# Side-chain changes in a minibinder against RimM

The target is ribosome maturation factor RimM from Bacillota.

Target sequence: MSEYIQVGKIINTHGIKGEVKVLPLTDDMTRFEDLNSVFIGDNNTEVEIEKVWYKKKFVILKFRDYDNINDVLSFKNKFVLIHESEAVELPEDTYFIFQIVGLEVYNVEGVKIGKIKEVLQPGANDVYVVKDGSKEYLLPAIKEVVKEIDLEQKKMIIDPLEGMIE

Starting binder sequence: SYRERLIKEMKSPFFKELRRIAKDMTPEERKAMMRELYEKIGKRDPVIAVVIALVLTPKPDLKLYR

Structure prediction before any mutation:
């Protein structure tokens, strides 16, 4: 199953003609202008975007075929998602959190260390929390330790300092 | 937990001072210091090992986009 990215949250309806008020969850709220369709809520209901405009810090969306407030009441408090294929292309060495969480971690000798459960952001560089059963390991997200990230195979290759994985 | 210890150590006087000193180091000097501190104090404690690496790598290497 393809991965989805949360790009906003519907906090309320807007007006009576089927518009919704969206709190953007991305750094660049203007990306909504480039989207043809989005998915709503846990069921990933696909809706086409007919019109996008902005009011203060919010994005207002109108969906095709959703012309009345009653058509969108159930969307209240639901996330707006896009398919990962519609994500902007990221610079080298830049990743979405969904690309990192869940990666299988191996050392340079091919030994499985665990799976990334969480990403911590204590400063300029992140820390990956790797889980192996009841064990947790911390790995700094630096190139000295992280040698390869293979998104196709969902693998990360690390070369940790002795003691980091004990 | 490791998470709580990580945050505490990042704020400790020792690592605050190391971070300050590291700003004036070249990348090669920081790598050398990281290896030395790892051998002396870091390899016995996985949290300290990670904090050393973070403090001596002050610029982002791998970035997370939200």
């Amino acid at each position: 199953m393809s991965e989805y990215i949360q790009v906003g949250k519907i906090i309320n309806t807007h007006g009576i003609k089927g518009e919704v008020k969206v709190l953007p969850l991305t750094d660049d709220m203007t990306r909504f202008e480039d989207l043809n369709s989005v998915f709503i809520g846990d069921n990933n209901t696909e809706v086409e975007i007919e019109k996008v405009w902005y009011k203060k810090k919010f994005v207002i969306l109108k969906f095709r075929d959703y012309d009345n407030i009653n058509d969108v009441l159930s969307f209240k408090n639901k996330f707006v998602l896009i398919h990962e294929s519609e994500a902007v292309e990221l610079p080298e060495d830049t990743y979405f959190i969904f690309q990192i969480v869940g990666l299988e971690v191996y050392n340079v000798e091919g030994v499985k260390i665990g799976k990334i459960k969480e990403v911590l952001q204590p400063g300029a560089n992140d820390v990956y929390v790797v889980k192996d059963g009841s064990k947790e390991y911390l790995l700094p997200a630096i190139k000295e330790v992280v040698k390869e990230i293979d998104l196709e195979q969902k693998k990360m290759i690390i070369d940790p300092l002795e003691g980091m994985i004990e | 937990s490791y998470r709580e210890r990580l945050i505490k150590e990042m704020k400790s006087p020792f690592f605050k001072e190391l971070r300050r000193i590291a700003k004036d180091m070249t990348p090669e000097e920081r790598k050398a210091m990281m290896r030395e501190l790892y051998e002396k104090i870091g390899k016995r404690d996985p949290v300290i090992a990670v904090v050393i690496a973070l403090v001596l790598t002050p610029k982002p290497d791998l970035k997370l986009y939200r």

All structures are computed, so every effect on binding is a prediction, not a measurement.

## 1. K59E, L62I, L64A

With K59E, L62I and L64A in the binder's C-terminal loop, the design ranks higher than the start. I62 trades target D93 for Y95 and I142. A64 gives up leucine's nonpolar contacts but hydrogen-bonds through its backbone to target Q121 and D126, while E59 keeps the backbone bond to target N125. Binder Y65 gains a backbone bond to target I97, suggesting that the smaller neighbor lets the loop settle closer. All three changes enter the running best.

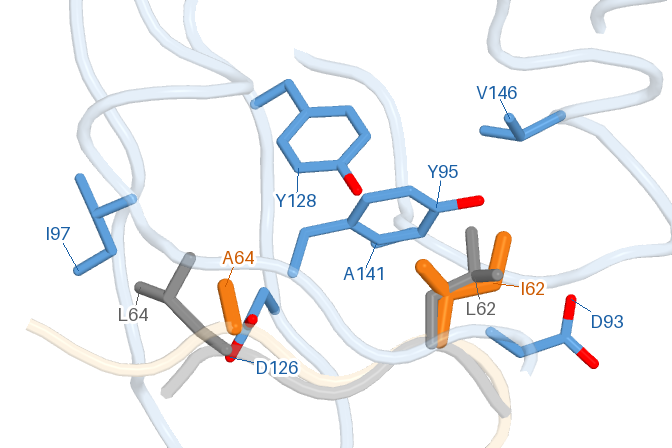
L62I and L64A near target Y95, I97, D126 and V146, with old side chains gray, new ones orange and target residues blue. Here and below, any dashes link polar atoms that lie close in one sampled model; the text follows the consensus of the predictions, so the two can differ.

## 2. R3Y, L54T, D61V

The design carrying R3Y, L54T and D61V ranks lower than the running best. In helix 1, Y3 reaches target V129 but cannot keep arginine's salt bridge to E118. T54 in helix 4 loses target V127 and P140. V61 drops the hydrogen bonds to target N125 and K143, and binder T57 and E59 also release N125, so a loosened loop may contribute.

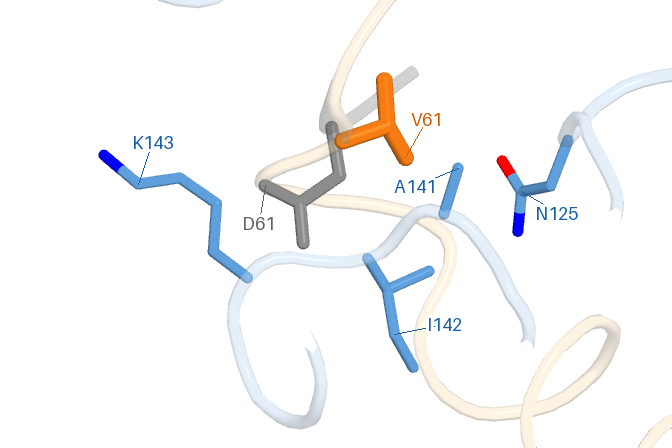
D61V beside target N125, A141, I142 and K143.

## 3. A49S, V50Q, A64R

A49S, V50Q and A64R together rank far lower, and the binder cannot be placed reliably. In the running best, A49 and V50 of helix 4 rest against nonpolar target M164, L138 and P140. Glutamine may suit that surface poorly, and arginine may crowd the loop at 64, but there are no dependable new contacts to check this against.

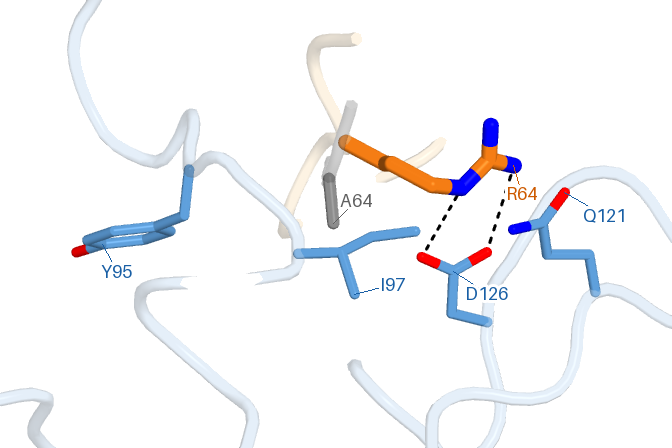
A64R with target Y95, I97, Q121 and D126.

## 4. R3S, P58R, R66K

Combining R3S, P58R and R66K lowers the ranking. S3 replaces the salt bridge to target E118 and the contact with L120 with a hydrogen bond to E136. R58 finds no lasting partner, and K66 keeps the backbone bond to target D27. Binder E59 releases target N125 and I62 leaves I142, possibly because the loop has lost a stiffening proline.

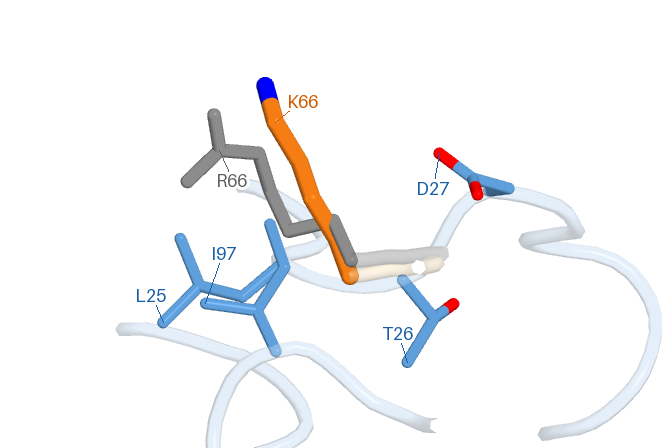
R66K near target L25, T26, D27 and I97.

## 5. P60S, Y65W, R66Y

A large drop in rank follows P60S, Y65W and R66Y. S60 hydrogen-bonds to the backbone of target A124, and W65 spreads over target L90, P91 and F96. Y66 lies against target D27 and I97 but loses the backbone bond to D27. That loss and a more flexible loop may matter, though the contacts do not explain so steep a fall.

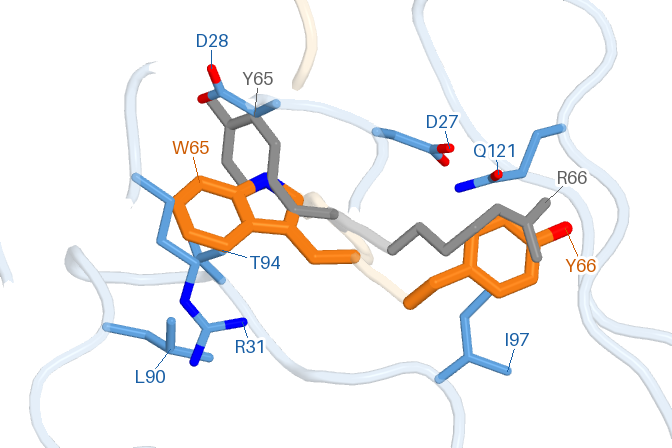
Y65W and R66Y among target D27, L90, T94 and I97.

## 6. L54N, A64S, R66I

With L54N, A64S and R66I, the design ranks lower. N54 bonds to the backbone of target A124 and N125 but leaves V127 and P140. S64 adds a hydrogen bond to target D126, while I66 loses the one to D27. Binder A49 and V50 slip off target M164 and P140, suggesting that the new polar bonds do not repay the lost packing of helix 4.

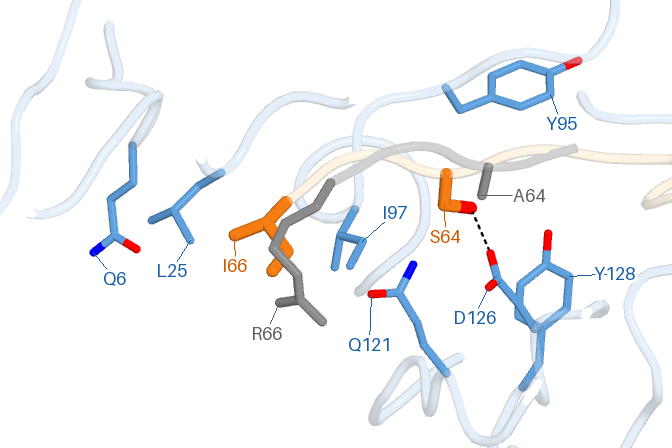
A64S and R66I with target L25, Q121 and D126.

## 7. K31R, L54I, E59D

The set K31R, L54I and E59D ranks below the running best. R31 in helix 3 moves against target E144. I54 retains only target N125, perhaps because its branching near the backbone fits differently from leucine's shape. D59 loses the backbone bond to N125, and binder I62 leaves target I142.

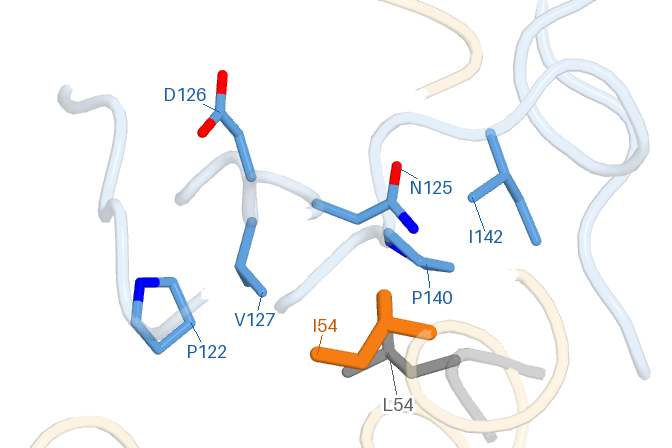
L54I near target N125, V127 and P140.

## 8. R3V, I62F, R66K

R3V, I62F and R66K leave the ranking about level. V3 keeps target L120 without the salt bridge to E118, and K66 only grazes the target. The larger F62 gains target D93 and I149 while losing Y95. This site appears to accept an aromatic ring, although gains and losses may cancel. The running best is unchanged.

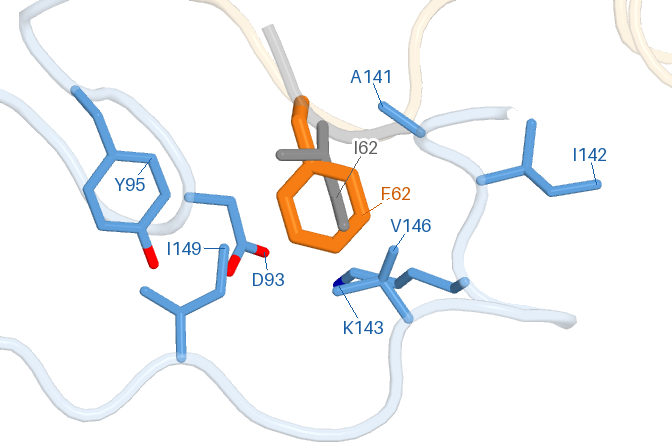
I62F among target D93, Y95, V146 and I149.

## 9. P60D, D61G, Y65W

The design ranks lower with P60D, D61G and Y65W. G61 loses the bonds to target N125 and K143. D60 takes over bonding to the K143 backbone but brings its negative charge close to target E144. W65 again broadens the contact around target L90 and F96, which apparently does not offset the rearranged loop.

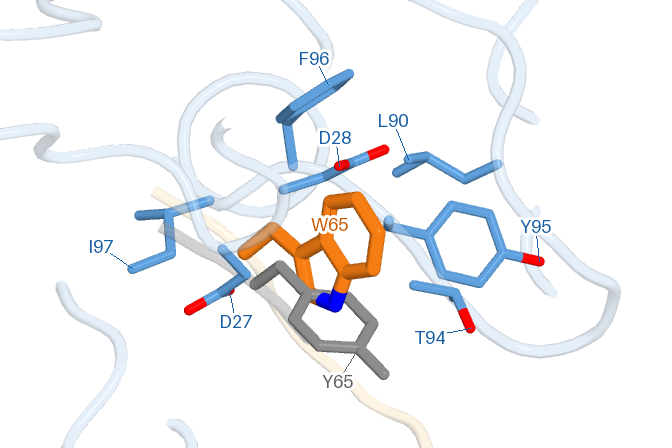
Y65W beside target D27, L90, T94 and F96.

## 10. R3E, L54E, K63D

Introducing R3E, L54E and K63D ranks the design far lower, with no trustworthy binding arrangement. Each change puts a negative charge near an acidic target residue or a nonpolar patch: position 3 previously paired with target E118, 54 touched V127 and P140, and 63 bonded to the D93 backbone. Repulsion and charge burial are plausible causes.

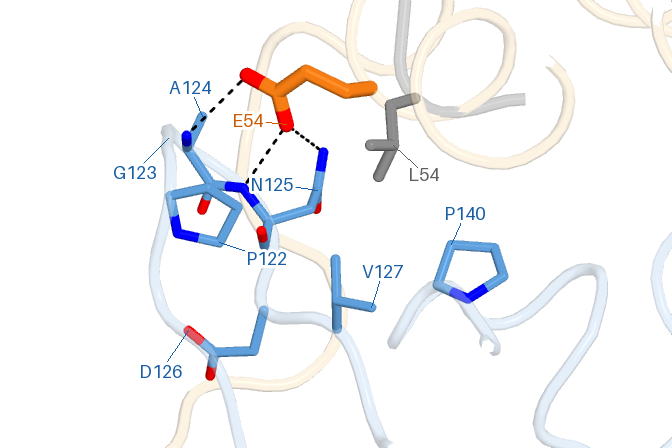
L54E with target N125, D126, V127 and P140.

## 11. A49N, L54A, K63P

With A49N, L54A and K63P, the design ranks far higher. N49 exchanges contact with target M164 for a hydrogen bond to the E162 backbone. A54 leaves target V127 and P140 but bonds through its backbone to N125. P63 keeps the backbone bond to target Y95, loses the one to D93, and may stiffen the loop.

Binder L6, I7 and M10 now all reach target P122, so the small alanine may make room for helix 1. No change is tested alone, and all three join the running best.

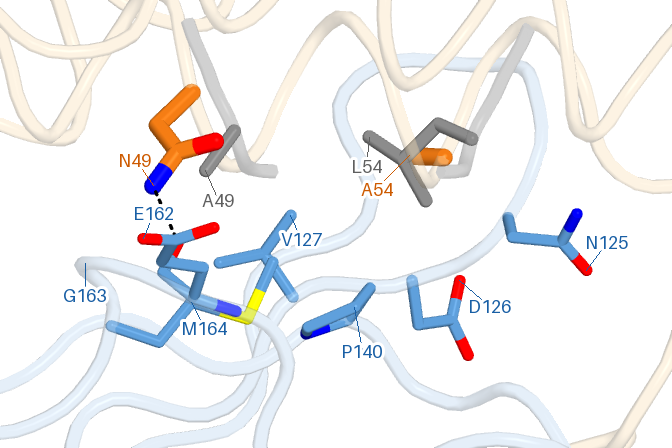
L54A and A49N near target N125, V127, E162 and M164.

## 12. Y38G, Y65Q, R66L

Y38G, Y65Q and R66L send the design far down the ranking. G38 abandons target E162 and G163, and glycine may also weaken helix 3. Q65 keeps the backbone bonds to target Y95 and I97 but exchanges D27 and T94 for F96. L66 still bonds to target D27. The loss of the tyrosine rings is a plausible cost.

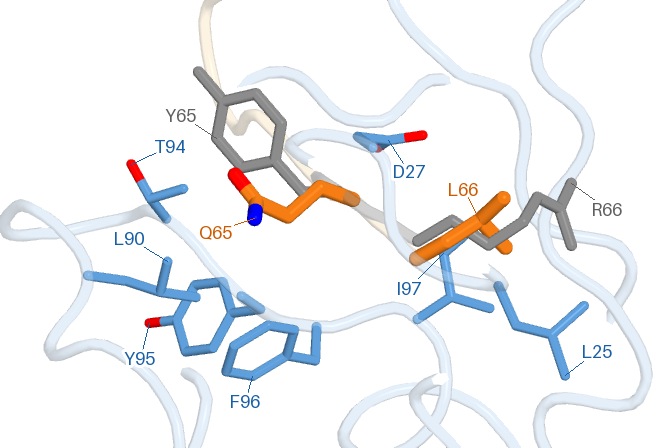
Y65Q and R66L with target D27, L90, Y95 and I97.

## 13. L6M, M34H, T57Y

The combination of L6M, M34H and T57Y ranks higher. Flexible M6 keeps leucine's partners and adds target L138. H34 settles against target L161 and E162, and Y57 extends to target E144 while keeping N125 and I142. Binder K31 gains a salt bridge to E144 and Y2 a hydrogen bond to target E136, although R3 lets go of E118. Broader coverage probably helps, and these changes are carried into the running best.

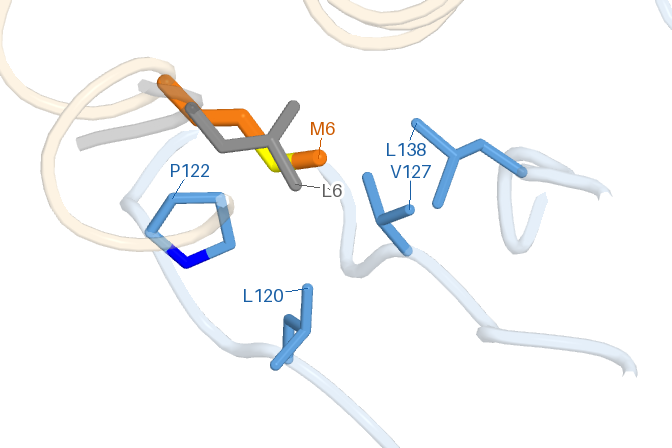
L6M against target L120, P122, V127 and L138.

## 14. Y38H, A54N, I62M

After Y38H, A54N and I62M, the design ranks far lower. H38 shifts to target L161 and M164 and bonds to the E162 backbone, while M62 keeps isoleucine's partners. N54 bonds to target A124 and N125 through its side chain instead of its backbone. Helix 1 loses contacts with target P122, E136 and L138, consistent with crowding at 54.

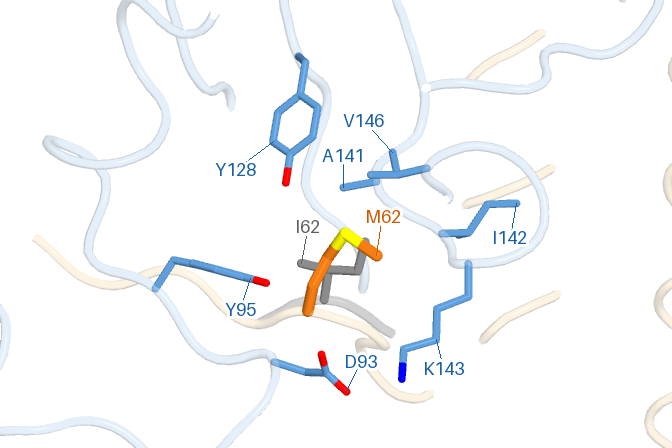
I62M among target Y95, A141, I142 and V146.

## 15. N49T, A53I, R66N

The ranking falls sharply with N49T, A53I and R66N. T49 loses the hydrogen bond to target E162, and N66 the one to D27. I53 in helix 4 adds target N125 and I142 to its P140 contact, but its bulk may shift the binder, since I7 and M10 lose target P122 and G123, respectively.

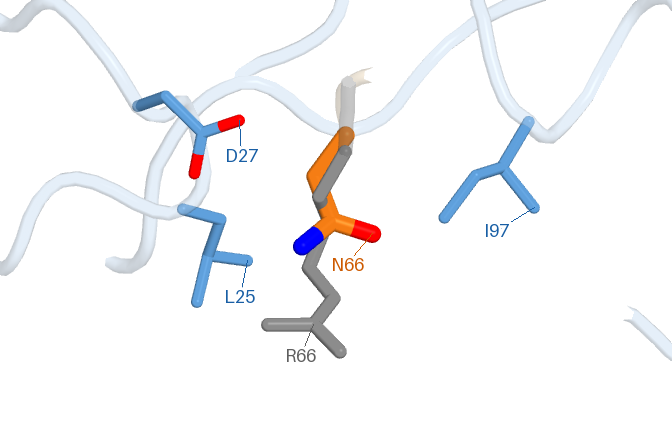
R66N near target L25, D27 and I97.

## 16. R3D, Y38M, P58Q

R3D, Y38M and P58Q rank far below the running best. D3 touches target L120 but puts an acid in the region of E118. M38 only brushes target E162, and Q58 loses the backbone bond to N125. Binder M10 and R19 both leave target A124, suggesting a weaker hold on that target loop.

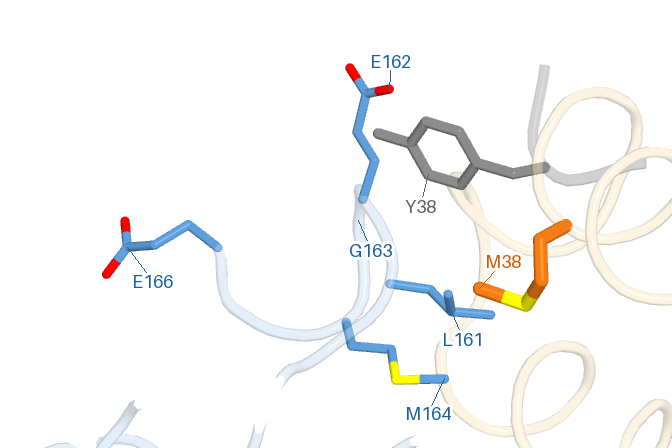
Y38M beside target L161, E162, G163 and M164.

## 17. Y2A, R35M, A64I

With Y2A, R35M and A64I, the design ranks far lower. A2 gives up tyrosine's cover of target L120, V129 and L138 and its hydrogen bond to E136. M35 in helix 3 loses target E162. I64 touches target Y95 and I97 but forfeits the backbone bond to Q121. Binder R3 regains its salt bridge to target E118, apparently without making up these losses.

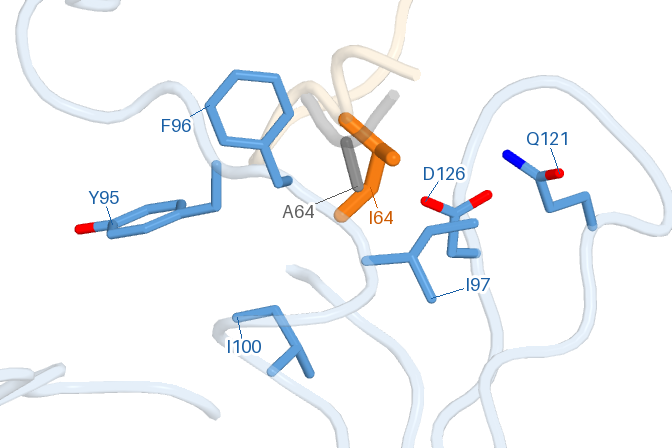
A64I with target Y95, I97, Q121 and D126.

## What the predictions favor

The best overall is design 13, which includes the changes from designs 1 and 11. It ranks far higher than the start and has a confidently modeled interface.

Final binder sequence: SYRERMIKEMKSPFFKELRRIAKDMTPEERKAMHRELYEKIGKRDPVINVVIAAVLYPEPDIPAYR

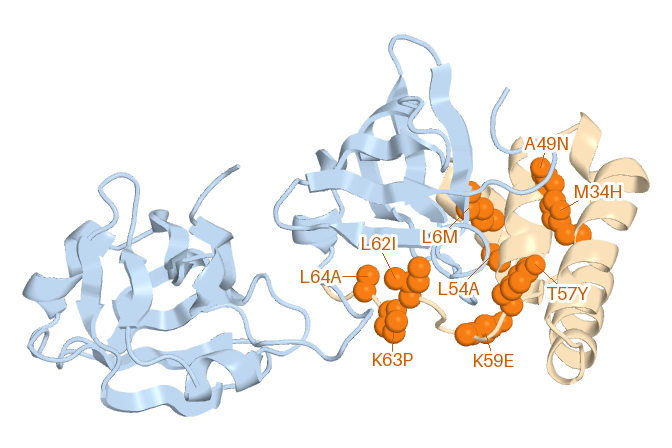
The whole final complex, with the target pale blue, the binder pale orange and side chains that differ from the start as orange spheres.

Because changes always come in groups, preferences at single positions are inferences. The predictions favor nonpolar cover of target L120, P122, V127, L138 and P140, supplied by binder Y2, M6, I7, M10 and V50, with small alanines at 53 and 54. Around target E144, L161 and E162, they favor binder K31 for charge pairing, H34, R35 and Y38 for surface contact, and N49 for hydrogen bonding.

The binder's C-terminal loop is held largely by backbone hydrogen bonds to target N125, Y95, I97, Q121 and D27. It does best with Y57 against target I142, prolines at 58, 60 and 63, D61 bonding to the target K143 backbone, a sizable nonpolar residue at 62, alanine at 64, and Y65 and R66 retained.

The predictions argue against acids at binder positions 3, 54, 60 and 63, glutamine at 50, bulk at 53, 54 and 64, and removal of the tyrosines at 2, 38 and 65. Added side-chain contacts seldom accompany a higher rank when the loop loses its backbone bonds.